The surface this antibody Fv covers on its target, a DUF4180 domain-containing protein from Prevotellaceae, is mostly helical. It combines a hydrophobic leucine and phenylalanine with serines, glutamates, a glutamine, a tyrosine, a lysine and an arginine on a loop.

Target sequence: MVAEVSANDMLLTAPEDANDLLGNAYYQGFDGMIISADKISPRFFDLKTRLAGEILQKFSTFRMRLAIVGNFSTFTSESLKSFVYESNRGSLIHFSPTTADAVAWFENQFCHR

Starting antibody: VH: QVQLVQSGAELKKPGASVKLSCKASGYLFTLYALSWVKQATGQGLEWIGEIDPGDDEIYYNEKFKGRATLTADKSTSTAYMELRSLRSEDSAVYFCARKSLTGDFDIWGTGTTVTVSS VL: DIQMTQSPSSLSASVGDRVTITCKASDHIDKYLAWYQQKPGQAPRLLISGASNLQTGVPSRFSGSGTGKDYTLTISSLQPEDFATYYCQQYYDYPFTFGGGTKVEIK

Structure prediction before any mutation:
Amino acid sequence: MVAEVSANDMLLTAPEDANDLLGNAYYQGFDGMIISADKISPRFFDLKTRLAGEILQKFSTFRMRLAIVGNFSTFTSESLKSFVYESNRGSLIHFSPTTADAVAWFENQFCHR
Amino acid sequence: QVQLVQSGAELKKPGASVKLSCKASGYLFTLYALSWVKQATGQGLEWIGEIDPGDDEIYYNEKFKGRATLTADKSTSTAYMELRSLRSEDSAVYFCARKSLTGDFDIWGTGTTVTVSS
Amino acid sequence: DIQMTQSPSSLSASVGDRVTITCKASDHIDKYLAWYQQKPGQAPRLLISGASNLQTGVPSRFSGSGTGKDYTLTISSLQPEDFATYYCQQYYDYPFTFGGGTKVEIK
Repeated sequence: MVAEVSANDMLLTAPEDANDLLGNAYYQGFDGMIISADKISPRFFDLKTRLAGEILQKFSTFRMRLAIVGNFSTFTSESLKSFVYESNRGSLIHFSPTTADAVAWFENQFCHR
Repeated sequence: QVQLVQSGAELKKPGASVKLSCKASGYLFTLYALSWVKQATGQGLEWIGEIDPGDDEIYYNEKFKGRATLTADKSTSTAYMELRSLRSEDSAVYFCARKSLTGDFDIWGTGTTVTVSS
Repeated sequence: DIQMTQSPSSLSASVGDRVTITCKASDHIDKYLAWYQQKPGQAPRLLISGASNLQTGVPSRFSGSGTGKDYTLTISSLQPEDFATYYCQQYYDYPFTFGGGTKVEIK
């Protein structure tokens, strides 16, 4: 069961924001989330802030998977490109070009369990 | 296996320079910053500085600024620390350590012993 | 620079004992605090990050707590493999700094 998260305001602006998001999804029985990149704080994509690391640590603790939907070909930082590459080879977080691709990724994750 | 393999022991005279290496394997070298940490015999740990090979950013502890130089070679996944104008108090084990995405040091190198003696 | 004051500097304990080590920062470090274990001739090993987050593969008898300036590492039932030196480290702000260490010895 995967939740597609939408909001008027920016999401994941601090590690504490993940607590509420994860708690609500966990209580409702979701195993994963889909969030559009344009709804995620730019600080998440600045690895030096430690925000991405702290948030993903919380996702791992909740056993909650994350798909981020957006255009990642525009990333210029080698650290950030490496983060996308390594993430997409794993099972915790996926950088997906479309919502359909994110859904397909989750289906592969749950079918091969 | 994620690991950091450091160069072998060094014996130097006062005033010389030393260049230590730290070869990373098992992970994407450009994803994580690397720090260098000094431990003199029977003493605690002291942070020297940090290099981010993905963004070419370098931070130094002011105590070592001007004597330590951090570099990295992305093609060989190897970080280097050069320490110049060696003194007897520079005798120590020097570790490299990987900075995780949460900022702690999750992977440590094997350490390199540097001995500075007349 | 943020100074880390760790106590005690050493302690003697028996297998099965509860051991508590404290670390005090000279300024607020907002739980950006790690604990490392080091045995003679070895590199430090990360036990706990973020003041309380137990690392994968670290036994559950290890726990960390604290906020602001005051942090604690607890070993609930000391085992033979736990005799080592323990260091706290703040990674809130540059330069990163370590406590002076606590040597845990066999009684």

Residues are numbered sequentially along each chain, and those called heavy or light belong to the antibody. All structures and binding effects here are predictions, so experiments could tell a different story.

At the start, CDR-H1 lies along the target helix from Glu78 to Glu86, and the acidic CDR-H2 faces target Lys48. CDR-H3 rests against target Phe83, Gly53 and Glu54, while the light chain meets target Arg50, Glu54 and Gln57. Each variant is built on and compared with the incumbent, the best design so far.

The first variant, heavy Thr30Ser/light Asn53Met, is predicted to bind far worse. Heavy Thr30 packs against target Glu78 and hydrogen-bonds to Ser82 and, through backbone, Ser79; light Asn53 hydrogen-bonds to target Gln57. Serine gives up a methyl group and methionine a polar amide. Either loss could matter, but the variant has no reliable pose from which to read new contacts.

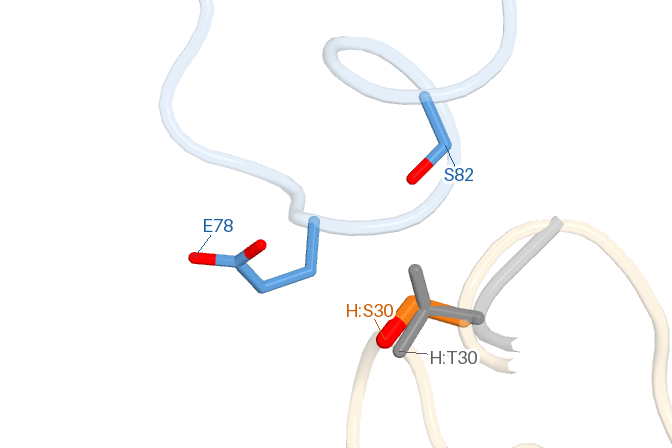
Heavy Thr30Ser beside target Glu78 and Ser82, with the old side chain gray, the new one orange and target residues blue. The close-ups each come from a single predicted structure, whose polar contacts are dashed; the text goes by what most predictions agree on, which may be fewer bonds.

With heavy Leu31Lys/light Tyr32Phe, predicted affinity decreases sharply. Heavy Leu31 lies against target Ser82, Phe83 and Glu86, and light Tyr32 covers target Arg50 and Glu54, hydrogen-bonding to the latter. The new arrangement is uncertain, though a charge beside a hydrophobic ring and a missing hydroxyl are both possible costs.

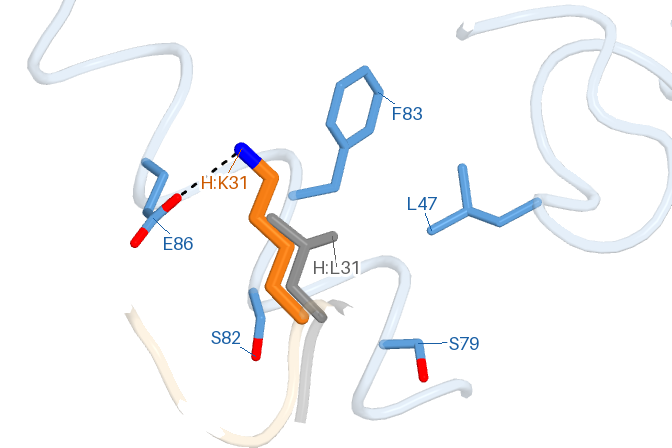
Heavy Leu31Lys among target Leu47, Ser82, Phe83 and Glu86.

Heavy Gly54Asp is expected to reduce affinity greatly. This CDR-H2 glycine only grazes target Glu78 and Ser79, and with aspartate the antibody cannot be placed with confidence. An added carboxylate may be repelled by target Glu78 and by the acids already in its own loop.

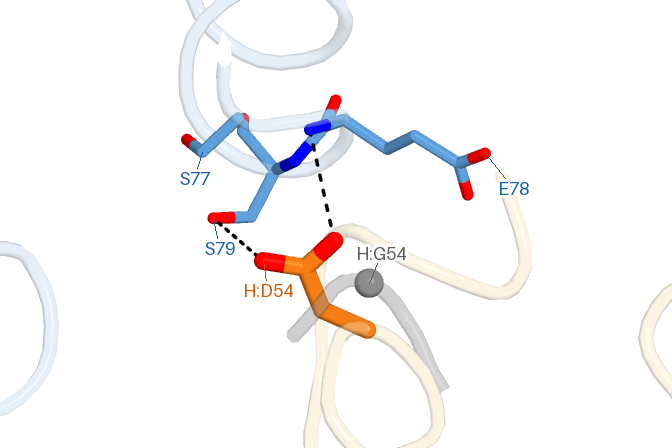
Heavy Gly54Asp near target Ser77, Glu78 and Ser79.

Heavy Thr30Leu/heavy Leu31Ile is predicted to bind better and becomes the incumbent. Heavy Leu30 gives up the threonine's hydrogen bonds and only brushes target Glu78, Ser79 and Ser82. Heavy Ile31 keeps the packing against target Ser82, Phe83 and Glu86, and heavy Leu101 in CDR-H3 now reaches target Leu47. Improved hydrophobic fit may outweigh the lost bonds, although neither change can be credited alone.

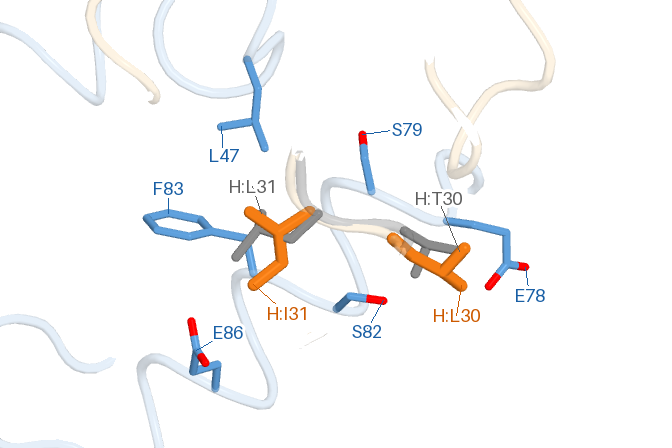
Heavy Thr30Leu/heavy Leu31Ile with target Leu47, Glu78, Ser79, Ser82, Phe83 and Glu86.

Predicted affinity increases with heavy Gly54Ala, which is carried forward too. Where glycine hardly met the target, the methyl group packs against target Ser79. Elsewhere, target Gln57 gains packing from heavy Thr102 and a hydrogen bond from light Ser49, while heavy Glu57 stops packing against target Lys48. Set beside the aspartate result, this suggests room for a small, uncharged group.

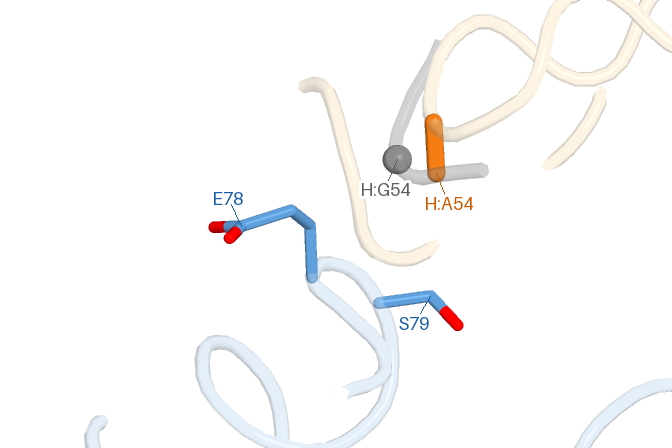
Heavy Gly54Ala next to target Glu78 and Ser79.

Heavy Asp52Gly/light Tyr32Glu is predicted to diminish binding severely. In the incumbent, heavy Asp52 forms a salt bridge with target Lys48, which glycine cannot make. The light change replaces a ring lying on target Arg50 and Glu54 with an acid that could repel that glutamate. No dependable pose emerges to separate these explanations.

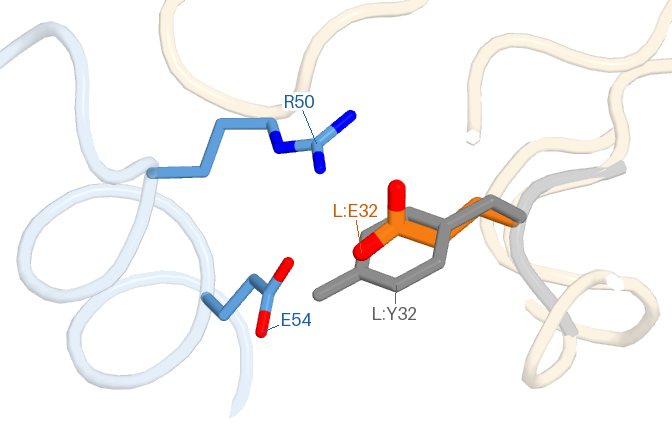
Light Tyr32Glu, overlaid on the incumbent's pose, with target Arg50 and Glu54.

For heavy Glu57Tyr/heavy Leu101Phe, predicted affinity decreases steeply. Heavy Glu57 holds a salt bridge to target Lys48 in the incumbent, and heavy Leu101 sits against target Leu47 and Phe83. The new contacts are unresolved; tyrosine removes a complementary charge, and phenylalanine, though hydrophobic, may be too broad for the leucine's place.

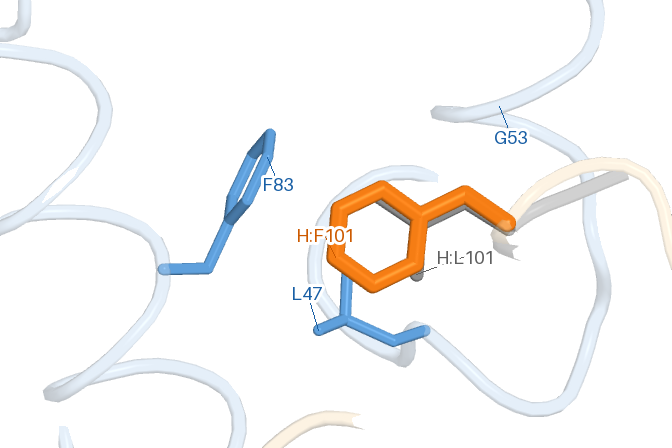
Heavy Leu101Phe, superimposed on the incumbent's pose, with target Leu47, Gly53 and Phe83.

Heavy Gly103Ala is predicted to bind worse. The CDR-H3 glycine scarcely reaches target Arg50, whereas alanine packs against it, so the contacts do not explain the loss. Perhaps the loop needs glycine's backbone freedom, or the arginine needs the space.

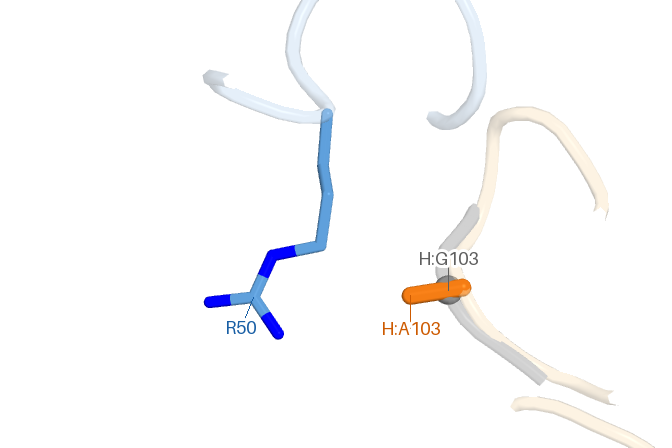
Heavy Gly103Ala beside target Arg50.

Heavy Ile31Lys is expected to reduce affinity by a wide margin. Like isoleucine, the lysine packs against target Ser82 and Phe83, and it even forms a salt bridge with target Glu86. That pairing probably fails to repay the cost of stripping water from a charge near a hydrophobic surface. Lysine here may therefore also account for much of the loss in heavy Leu31Lys/light Tyr32Phe.

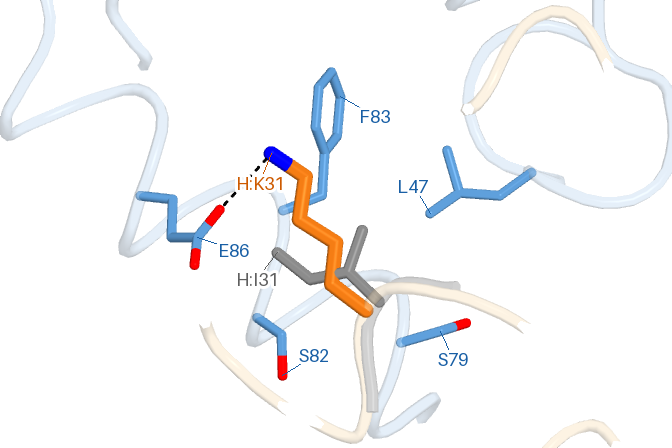
Heavy Ile31Lys among target Leu47, Ser82, Phe83 and Glu86.

The variant heavy Tyr32Leu/heavy Leu101Phe is predicted to bind much worse. Heavy Tyr32 makes only glancing contact with target Glu86, while heavy Leu101 engages target Leu47 and Phe83. This is the second variant with that phenylalanine to lack a trustworthy pose, which casts suspicion on the larger ring without isolating it.

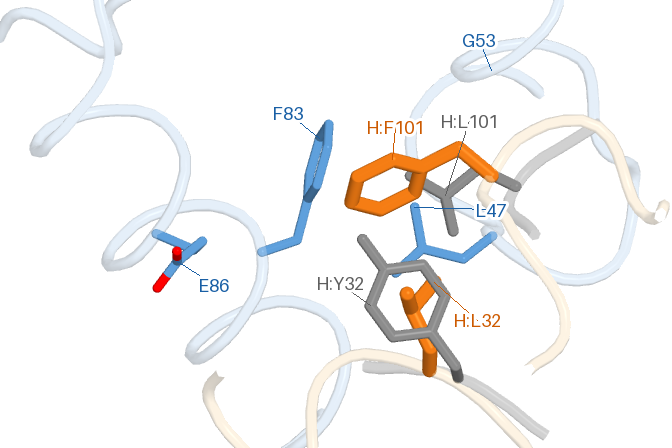
Heavy Tyr32Leu/heavy Leu101Phe with target Leu47, Gly53, Phe83 and Glu86.

Heavy Ile31Val/light Tyr91Gly is predicted to diminish binding. The shorter valine still meets target Ser82 and Phe83 but loses Glu86, which gains a hydrogen bond from heavy Tyr32. Light Gly91 preserves the backbone hydrogen bond to target Arg50. However, light Tyr32 no longer packs against that arginine, the like-charged heavy Lys99 comes near it, and heavy Leu101 loses target Leu47. Trimming side chains seems to loosen their neighbours as well.

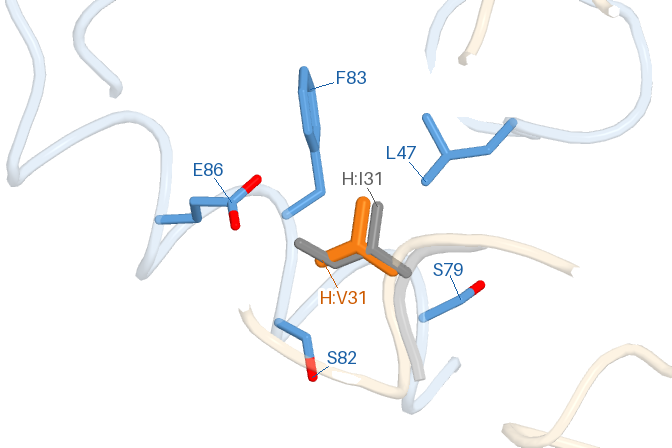
Heavy Ile31Val facing target Leu47, Ser82, Phe83 and Glu86.

Predicted affinity decreases greatly with light Asn53Asp/light Tyr91Gly. Light Asn53 both packs against and hydrogen-bonds to target Gln57; aspartate has a similar shape but is charged and lacks the amide's donor group. Glycine may remove support around the backbone bond from light Tyr91 to target Arg50. With the pose uncertain, both remain conjectures.

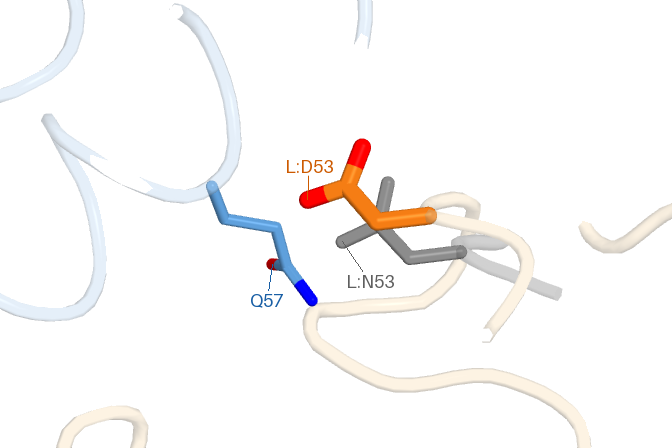
Light Asn53Asp next to target Gln57.

Heavy Leu101Glu/light Tyr91Trp is expected to reduce affinity drastically. Glutamate would bring a charge to the hydrophobic target residues Leu47 and Phe83, and the bulkier tryptophan could disturb the backbone bond to target Arg50. No convincing complex is available to confirm either effect.

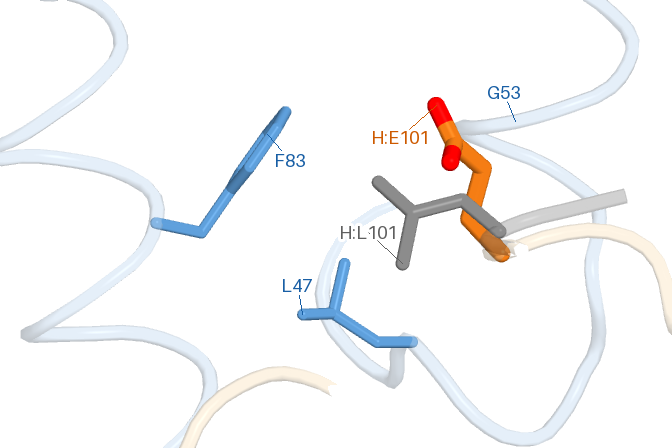
Heavy Leu101Glu, placed on the incumbent's pose, with target Leu47, Gly53 and Phe83.

An antibody carrying heavy Leu30Ile/heavy Asp52Gln is predicted to bind far worse. In the incumbent, heavy Leu30 packs against target Glu78 and heavy Asp52 pairs with target Lys48. The replacements' contacts cannot be assigned, but both variants that remove this aspartate suffer badly, consistent with a need for its charge.

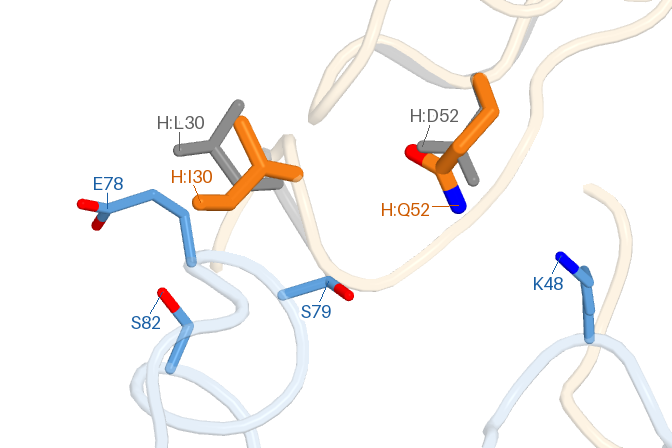
Heavy Leu30Ile/heavy Asp52Gln with target Lys48, Glu78, Ser79 and Ser82.

Heavy Gly103Ser/light Tyr92His is predicted to diminish binding sharply. Both original residues only skim target Arg50, and the variant has no well-defined pose, so contacts say little. Together with the alanine result, the loss hints that heavy position 103 tolerates side chains poorly.

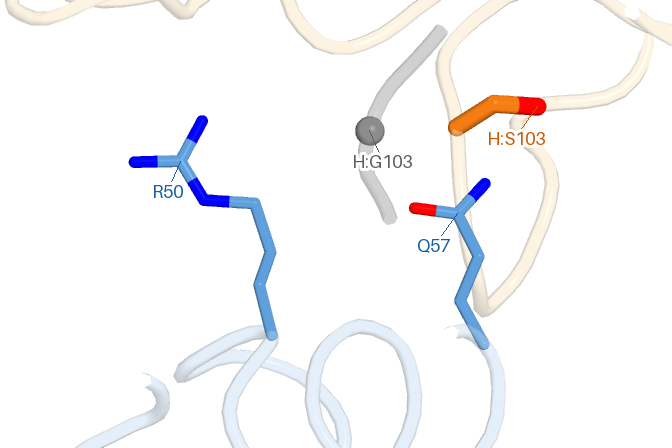
Heavy Gly103Ser, overlaid on the incumbent's pose, with target Arg50 and Gln57.

Light Tyr32Trp/light Phe96Tyr is expected to enhance affinity, and both changes enter the incumbent. Tryptophan keeps the packing on target Arg50 and Glu54 but loses the hydrogen bond to Glu54. Light Phe96 had no consistent target contact, whereas tyrosine, with its added hydroxyl, hydrogen-bonds to target Arg50. Meanwhile heavy Thr102 loses target Gln57, and heavy Lys99 sits close to the arginine's like charge. The broader ring, the new bond or both apparently outweigh these costs.

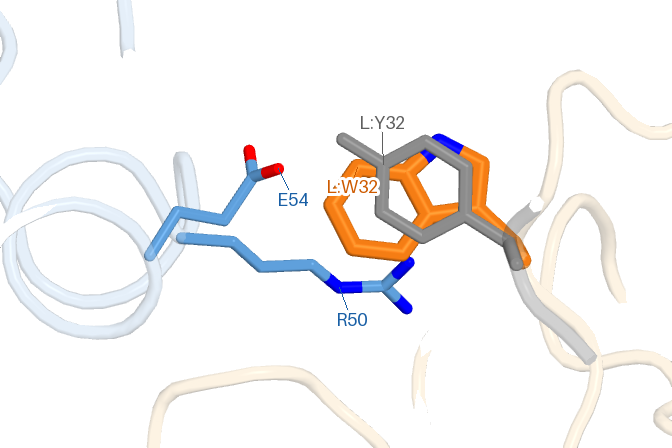
Light Tyr32Trp against target Arg50 and Glu54.

With heavy Leu101Gln/light Tyr96His, the antibody is predicted to bind much worse. Glutamine puts a polar amide where leucine meets target Leu47 and Phe83, and the shorter histidine may not reach target Arg50 as tyrosine does. The binding geometry is too uncertain to show which matters more.

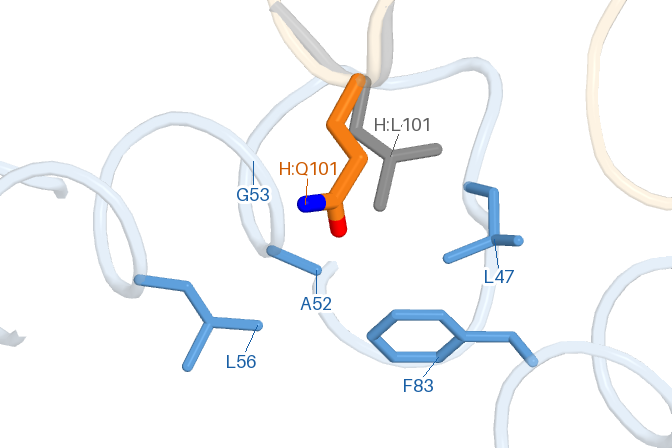
Heavy Leu101Gln, superimposed on the incumbent's pose, with target Leu47, Ala52, Gly53, Leu56 and Phe83.

Predicted affinity decreases steeply for heavy Leu30Thr/heavy Asp55Asn. The restored threonine keeps the packing against target Glu78 and adds a hydrogen bond to target Ser82. Asparagine, however, makes only faint contact with target Lys48, where aspartate formed a salt bridge. The lost charge pair is a plausible cause, though the reversion may contribute.

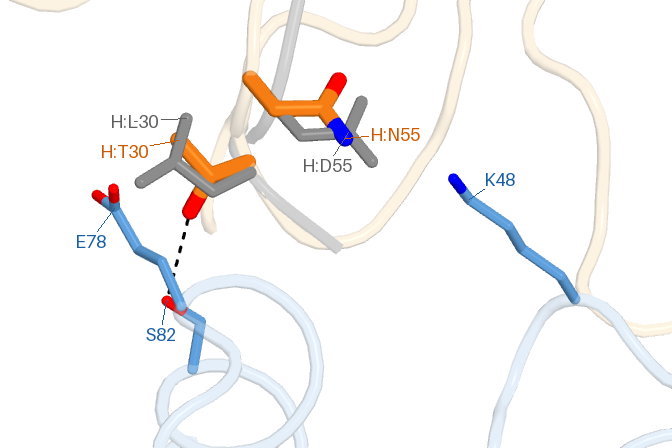
Heavy Leu30Thr/heavy Asp55Asn with target Lys48, Glu78 and Ser82.

The best design overall carries heavy Thr30Leu/Leu31Ile/Gly54Ala and light Tyr32Trp/Phe96Tyr. It is predicted to bind far better than the starting antibody, and its interface is modelled with confidence.

Final antibody: VH: QVQLVQSGAELKKPGASVKLSCKASGYLFLIYALSWVKQATGQGLEWIGEIDPADDEIYYNEKFKGRATLTADKSTSTAYMELRSLRSEDSAVYFCARKSLTGDFDIWGTGTTVTVSS VL: DIQMTQSPSSLSASVGDRVTITCKASDHIDKWLAWYQQKPGQAPRLLISGASNLQTGVPSRFSGSGTGKDYTLTISSLQPEDFATYYCQQYYDYPYTFGGGTKVEIK

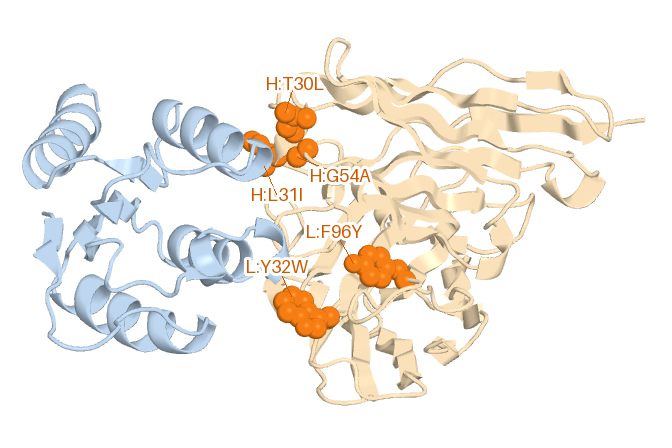
The whole final complex, with the target pale blue, the antibody pale orange and side chains that differ from the start as orange spheres.

Against this target, the predictions favor aliphatic side chains at the hydrophobic patch: isoleucine at heavy 31 on target Phe83, and leucine at heavy 101 on target Leu47 and Phe83. Heavy Leu28, Leu30 and a small alanine at heavy 54 extend the packing along the adjoining helix. They also favor matched charges, with heavy Asp52, Asp55 and Glu57 around target Lys48 and heavy Lys74 opposite target Glu78. Target Arg50 is best served by aromatic packing from light Trp32 and hydrogen bonds from light Tyr96 and the light Tyr91 backbone, while target Gln57 takes the neutral polar partners light Ser49 and Asn53.

The clearest things to avoid, because single changes show them, are lysine at heavy 31, aspartate at heavy 54 and even a methyl group at heavy 103. Paired changes also argue, less directly, against a polar or aromatic residue at heavy 101, against neutralizing the CDR-H2 acids, and against replacing light Asn53 or Tyr91.